The target is oxidized purine nucleoside triphosphate hydrolase.

Target sequence: MKHVTELIVVSEARQQILLGVKQRGFGRGKVVGFGGKLEAGETVTEGAARELHEETGLRVTPDQLDDVAVLTFHFPARPDWDHHIHVFLVHAWSGEPAGSEEITAEWHDLDAIPYDKMWDDARLWLPRILAGERLQGTFIYADDNATVQEYEFTIAPSA

Starting minibinder sequence: QKEIEIIYGLRSKDGILKEFSKKSYLKLLKKLKNKSFKSKSPSYKMIKKLLNKVLKDGFEIVKFEQLRN

A model of the two together, with the target as the first chain:
Amino acid sequence: MKHVTELIVVSEARQQILLGVKQRGFGRGKVVGFGGKLEAGETVTEGAARELHEETGLRVTPDQLDDVAVLTFHFPARPDWDHHIHVFLVHAWSGEPAGSEEITAEWHDLDAIPYDKMWDDARLWLPRILAGERLQGTFIYADDNATVQEYEFTIAPSA
Amino acid sequence: QKEIEIIYGLRSKDGILKEFSKKSYLKLLKKLKNKSFKSKSPSYKMIKKLLNKVLKDGFEIVKFEQLRN
């Protein structure tokens, strides 16, 4: 099963989250966080930082990445889509965000996150990590590949 | 404005909470009575893991209301 990263960039001062519209490839048209597949020899934190910089121009160090979730996704109608996502929260960075050919970069108010434009699983886990919870979980999509049919996750308090 | 939500899950003696869908809750209750598994689907594997938490690791099945934003 594939391992990918997803970074959730949050500005406390703005009370906003940085998200983008995927321009091509898997998930085209969805609003998502920033990330992608690990390269050979990369740790998850190295891959996360590299993808954030490639997609937005933002730079982070490993100590700025808060490892908040590991999520497993099953698509029974498309098992080749199954993957693990390593989710990081980012509250500090250098540079100014800009989009790329792969993904846009736009600030959204934390109280107006466009869940209806995101993958359906986001409404289940994103509010929890924004509230300070840590998660491990499994999400099983319905045959439409758009609706989460079943899920389980474990919640732990933050350290 | 906050809304009342129903939480379905397992709770350990140490207070660890595993939340799951209502569909999984109903499947788990049914499997506790019959303990029969015929599928190899991801759903089957997930429900079997939850059942083992109840039967082997002392987790309790819980259903409760919670106020959420």

Every structure and binding outcome here is predicted by computation, and none is measured.

The first candidate carries S43T, and predicted binding suffers. In the starting design, which serves as the parent sequence, S43 sits in the binder's second helix and hydrogen bonds to target E150. Threonine keeps the hydroxyl but adds a methyl group, and the variant cannot be placed on the target with confidence. The branched side chain may fit poorly here, or may suit the helix less well.

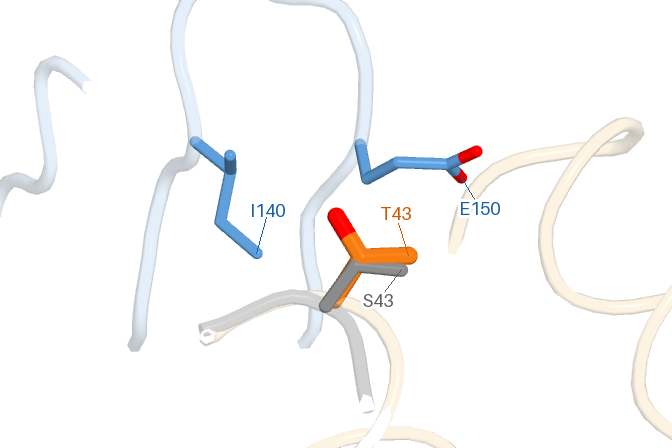
S43T is shown near target I140 and E150, with the old side chain in gray, the new one in orange and target residues in blue. Here and below, any dashes link polar atoms that lie close in one sampled model; some don't hold up in repeat predictions, and the text doesn't count them.

With S21Y in place, the target is predicted to be engaged far worse than by the parent sequence. Binder S21, in the loop after the second strand, lies against target E150 and Y151 and shares a backbone hydrogen bond with Y151. The tyrosine variant has no reliable binding mode. Where two backbones come this close, there is probably little room for a large ring.

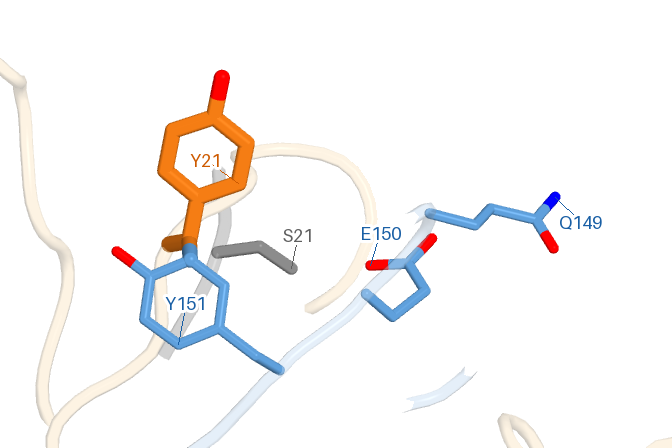
S21Y is shown with target Q149, E150 and Y151.

The F20R variant's affinity is estimated to be far lower than that of the parent sequence. F20, on the binder's second strand, rests against target E152. Arginine might seem a natural partner for that glutamate, yet no dependable complex emerges. The position may need a nonpolar surface against the glutamate's carbon chain more than it needs an opposite charge.

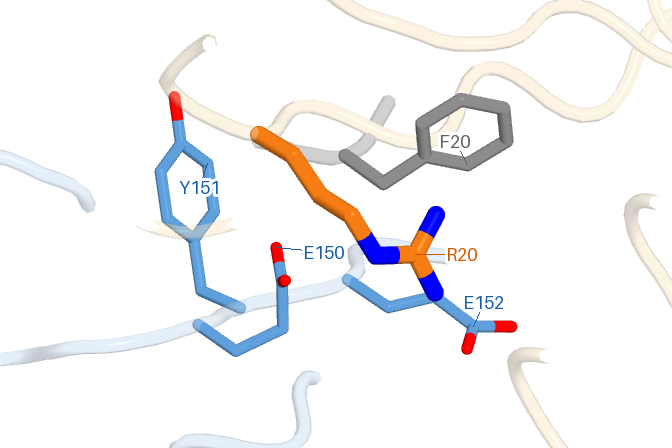
F20R is shown beside target E150, Y151 and E152.

After S24H, predicted affinity is sharply reduced. S24, in the binder's first helix, hydrogen bonds to target E150. Histidine can also donate a hydrogen bond, but its ring is much bulkier and holds the donor farther from the backbone. Crowding is a plausible cause, although the variant's placement is too uncertain to show it.

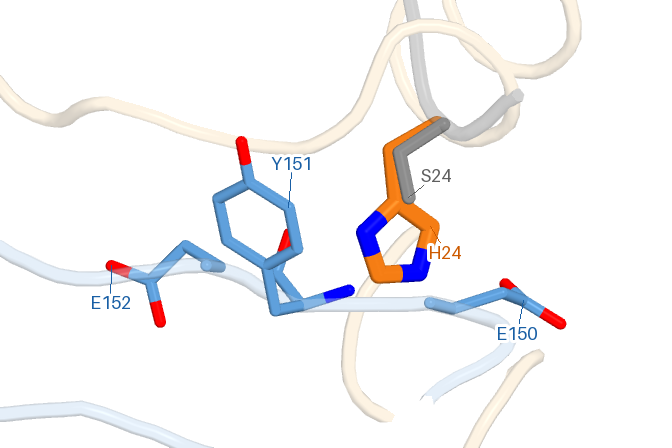
S24H is shown with target E150, Y151 and E152.

When I16S and K23S are made together, modelled binding suffers badly. In the parent sequence, I16 on the second strand only grazes target T154, while K23 in the first helix lies along target Q149 and E150. The double variant settles into no convincing arrangement. Shortening K23 gives up more contact and removes a positive charge near a glutamate, but this candidate cannot separate the two changes.

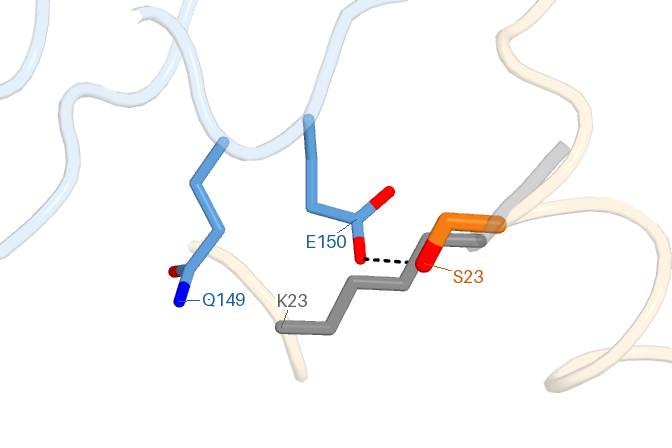
K23S is shown next to target Q149 and E150.

With S24N in place, the target is expected to be engaged worse than by the parent sequence. The asparagine in the binder's first helix still touches target E150, but the hydrogen bond made by serine is gone. Taken with the histidine result, this suggests that position 24 prefers a small side chain, and that being polar is not enough.

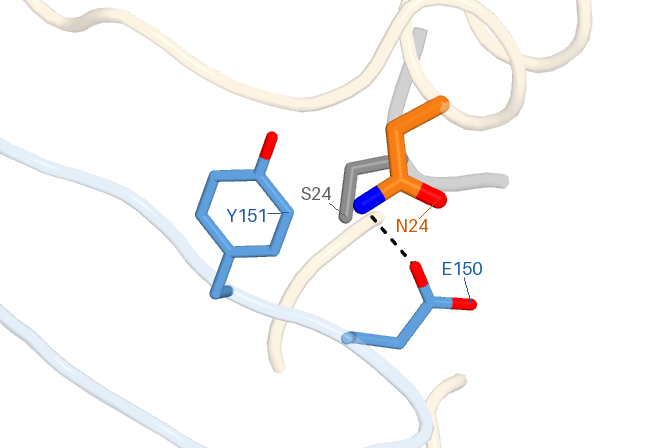
S24N is shown with target E150 and Y151.

The variant carrying E19I and F20L has an estimated affinity far higher than that of the parent sequence. Both changes lie on the binder's second strand. I19 gives up the salt bridge from E19 to target R128, but keeps the backbone hydrogen bond to target F153 and the contacts with F153 and I155. L20 touches target E152, as F20 does. Isoleucine favors strands and probably suits its two hydrophobic neighbors better than glutamate, though leucine may contribute as well. This candidate becomes the parent sequence.

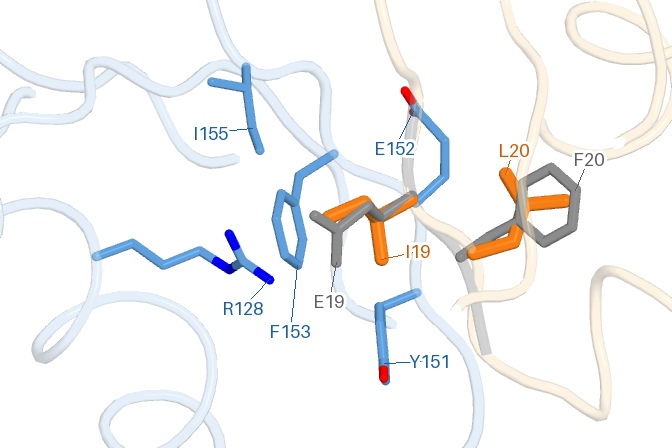
E19I and F20L are shown with target R128, Y151, E152, F153 and I155.

After I19T and M46F, computed affinity is greatly reduced. Binder T19 keeps its backbone bond and contact with target F153 but no longer reaches I155. In the second helix, F46 meets the same target residues as methionine: T138, I140, Y151 and E152. Elsewhere, binder L17 loses its backbone bond to target I155, binder K18 shifts its packing from target T154 to E152, and binder P42 moves from target H74 to P76. Either a more polar residue at 19 or a rigid ring at 46 could be loosening the strand pairing, and neither change is kept.

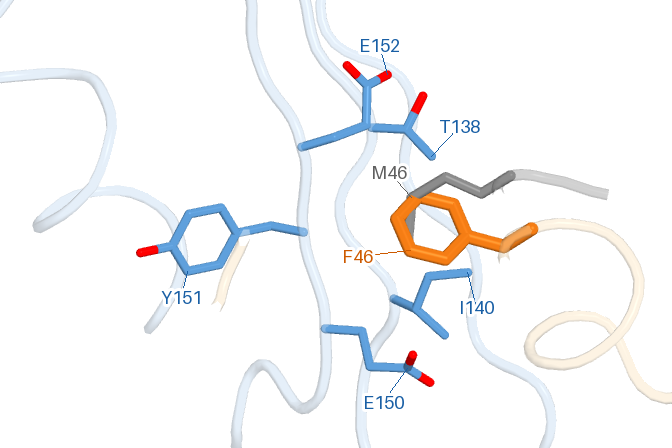
M46F is shown among target T138, I140, E150, Y151 and E152.

In the case of S21T, predicted binding suffers. Threonine in this binder loop reproduces what serine does in the current parent sequence, touching target E150 and Y151 and bonding to the Y151 backbone through both its own backbone and its side chain. The contacts therefore do not explain the loss, though a preference for small size would fit both this change and S21Y.

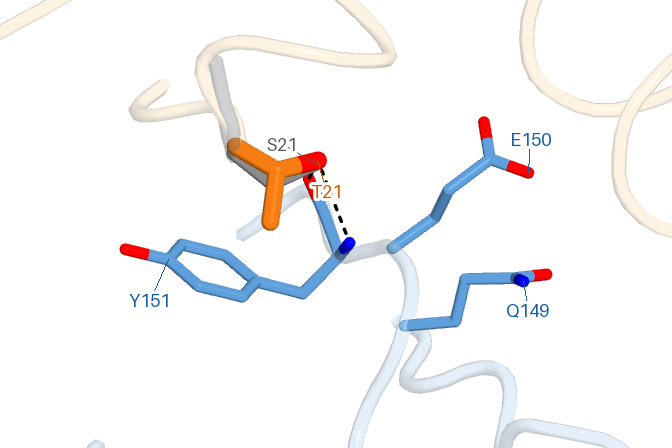
S21T is shown beside target Q149, E150 and Y151.

With Q66E in place, the target is predicted to be engaged about as well as by the parent sequence. Q66, on the binder's third strand, hardly reaches target R128, whereas E66 forms a salt bridge with it. Surface ion pairs often gain little because both charges must give up some water, which may be the case here. The change is not carried forward.

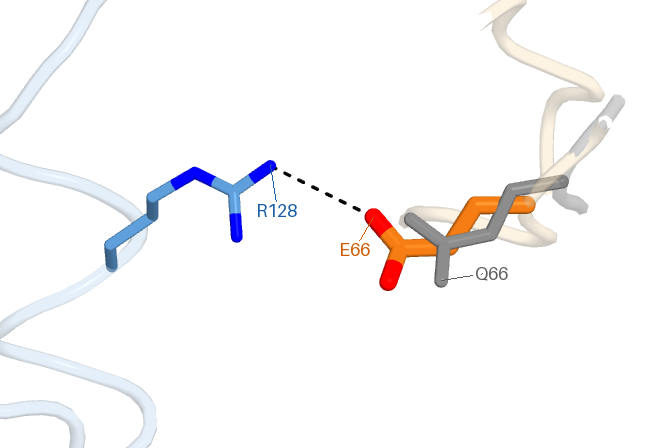
Q66E is shown with target R128.

The S36K variant's affinity is estimated to be higher than that of the parent sequence. Position 36 lies in a binder loop, and neither serine nor lysine makes lasting contact with the target, so the contacts offer no explanation. Long-range attraction to the acidic target or an effect on the loop itself is possible. S36K joins the parent sequence.

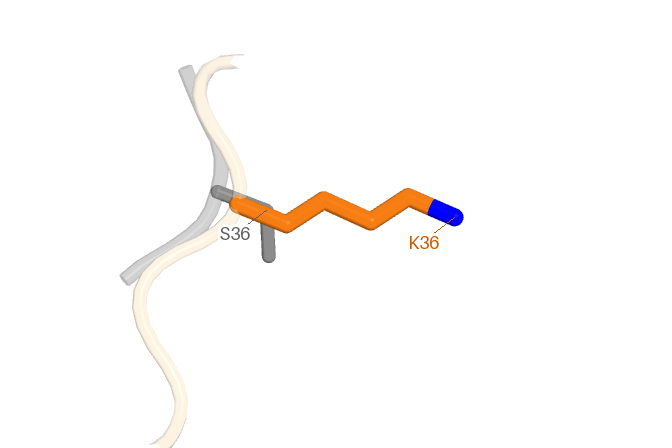
S36K is shown with no target residue close enough to be drawn.

After M46H, modelled affinity is much reduced. From the binder's second helix, M46 spans target T138, I140, Y151 and E152. Histidine keeps I140 and E152 and picks up E150, but loses T138 and Y151, and binder K18 stops resting against target T154. A flexible, nonpolar methionine seems to fill this patch in a way that a shorter, polar ring cannot.

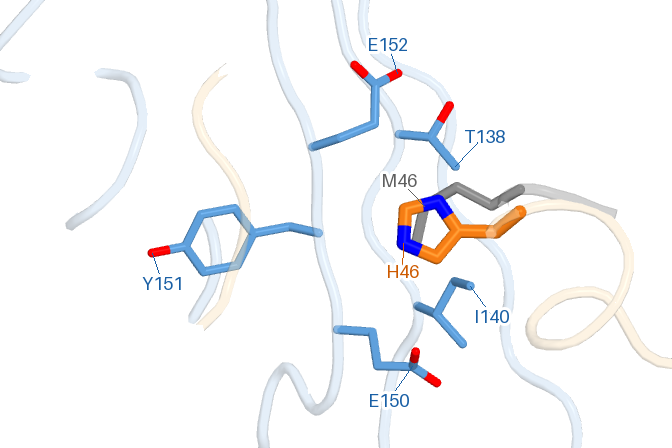
M46H is shown with target T138, I140, E150, Y151 and E152.

As for K18T, predicted binding improves. On the binder's second strand, threonine gives up the lysine's salt bridge to target E152 but still touches and hydrogen bonds to target T154. Binder I16 now meets target P157, and binder K53 gains a hydrogen bond to T154. Threonine's preference for strands may help this segment settle along the target. The change is taken into the parent sequence.

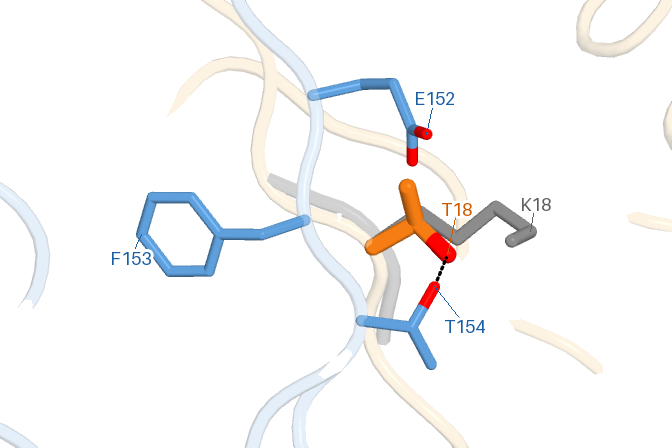
K18T is shown alongside target E152, F153 and T154.

With I19A in place, the target is expected to be engaged far worse than by the parent sequence. I19, on the binder's second strand, covers target F153 and I155. Alanine could in principle keep the backbone bond to F153, yet the variant yields no trustworthy complex. Because this change is made alone, it gives good reason to think that the side chain at 19 matters, probably through hydrophobic bulk and strand preference.

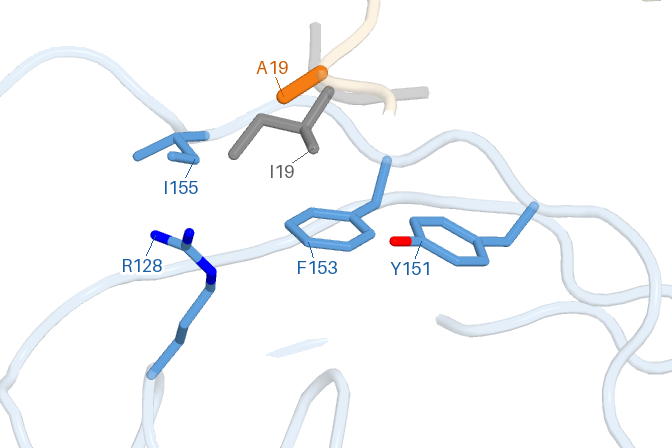
The I19A variant is laid onto the earlier design's pose, with target R128, Y151, F153 and I155.

The I16S variant's affinity is estimated to be close to that of the parent sequence. Serine on the binder's second strand still touches target P157, although binder K53 loses its hydrogen bond to target T154. This tolerance points to K23S as the likelier problem in the earlier pair, with the caveat that the parent sequence has since changed. I16 is retained.

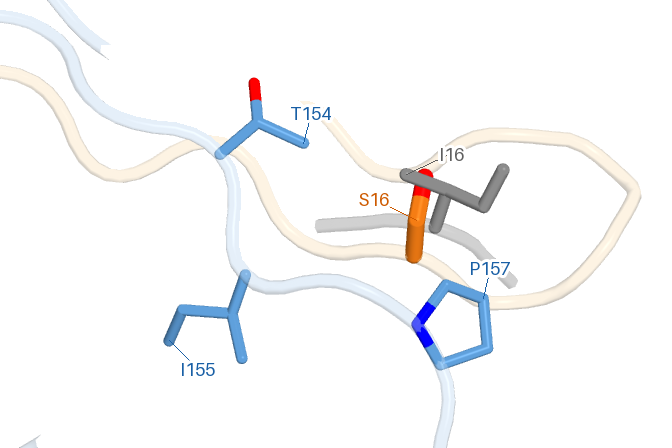
I16S is shown with target T154, I155 and P157.

After L50Q, predicted affinity is steeply reduced. L50, in the binder's second helix, presses against target E152, while glutamine only brushes it. As at binder position 20, a nonpolar neighbor appears to suit this glutamate. The leucine may also help hold the binder's helix in place.

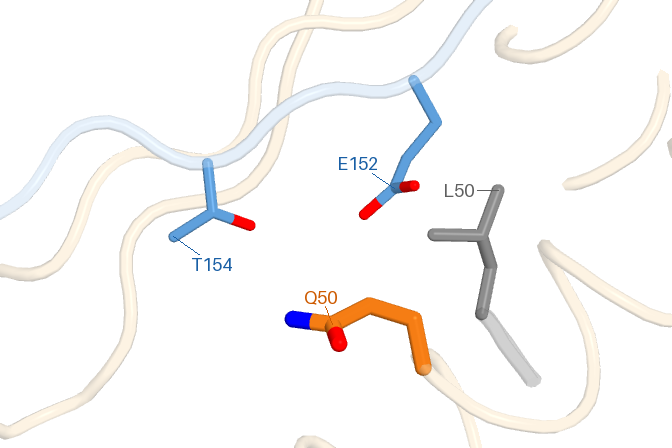
L50Q is shown near target E152 and T154.

When D14E is combined with L50Q, computed binding suffers heavily relative to the parent sequence. Binder position 14 is in a loop and has no persistent target contact with either acidic residue. Q50 again scarcely meets target E152, and binder K23, K27 and M46 lose their packing against target Q149, E150 and T138, respectively. L50Q alone is enough to cause a large drop, and D14E evidently does not rescue it. Neither change is kept.

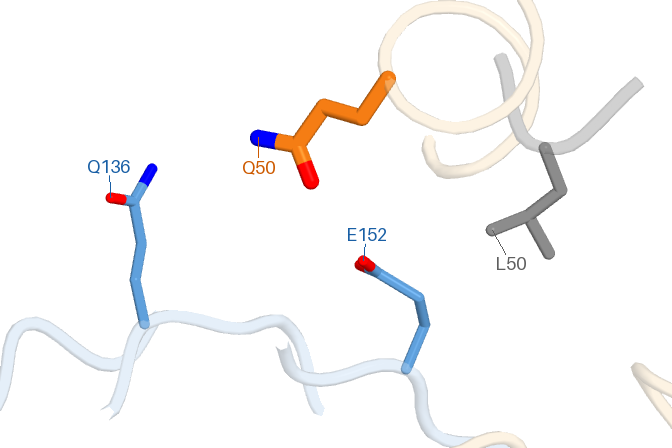
L50Q is shown with target Q136 and E152, with the old binder laid onto the new pose.

The best design overall carries K18T, E19I, F20L and S36K. It has a confidently modelled interface and is predicted to bind far better than the starting design.

Final sequence: QKEIEIIYGLRSKDGILTILSKKSYLKLLKKLKNKKFKSKSPSYKMIKKLLNKVLKDGFEIVKFEQLRN

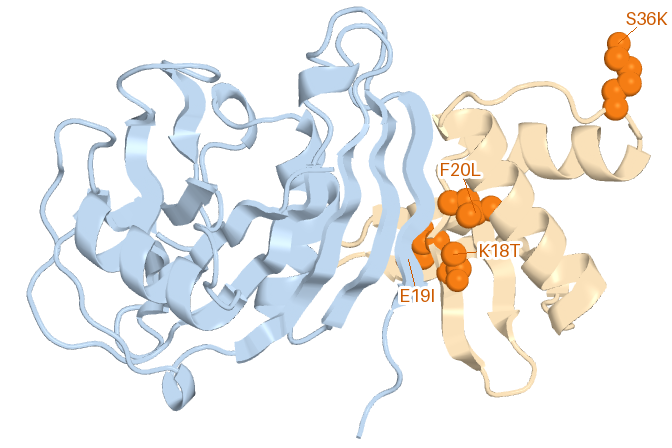
The whole final complex is shown with the target in pale blue, the binder in pale orange and the side chains that differ from the start as orange spheres.

The predictions favor a binder that pairs with the target strand running from Q149 to I155, through backbone hydrogen bonds from binder positions 17, 19 and 21 to target I155, F153 and Y151. Along that stretch they favor threonine at 18 against target T154, a substantial hydrophobic residue such as isoleucine at 19 over F153 and I155, a nonpolar residue such as leucine at 20 beside E152, and a small serine at 21. From the binder's helices, methionine at 46 covers the target patch around T138 and I140, and leucine at 50 flanks E152. Around target E150, the favored arrangement keeps binder serines at 24 and 43 and lysines at 23 and 27, although S24 is not among the final design's steady contacts. Lysine at 36 also helps predicted binding without a lasting contact.

The changes to avoid, on these predictions, are enlarging the binder's serines at 21, 24 and 43, shrinking the side chain at 19, and putting polar or charged residues at 20, 46 or 50. Salt bridges are a poor guide on this surface: adding one to target R128 leaves predicted affinity about the same, and two of the improved candidates each give one up. Close strand pairing and well-fitted nonpolar contact appear to matter more.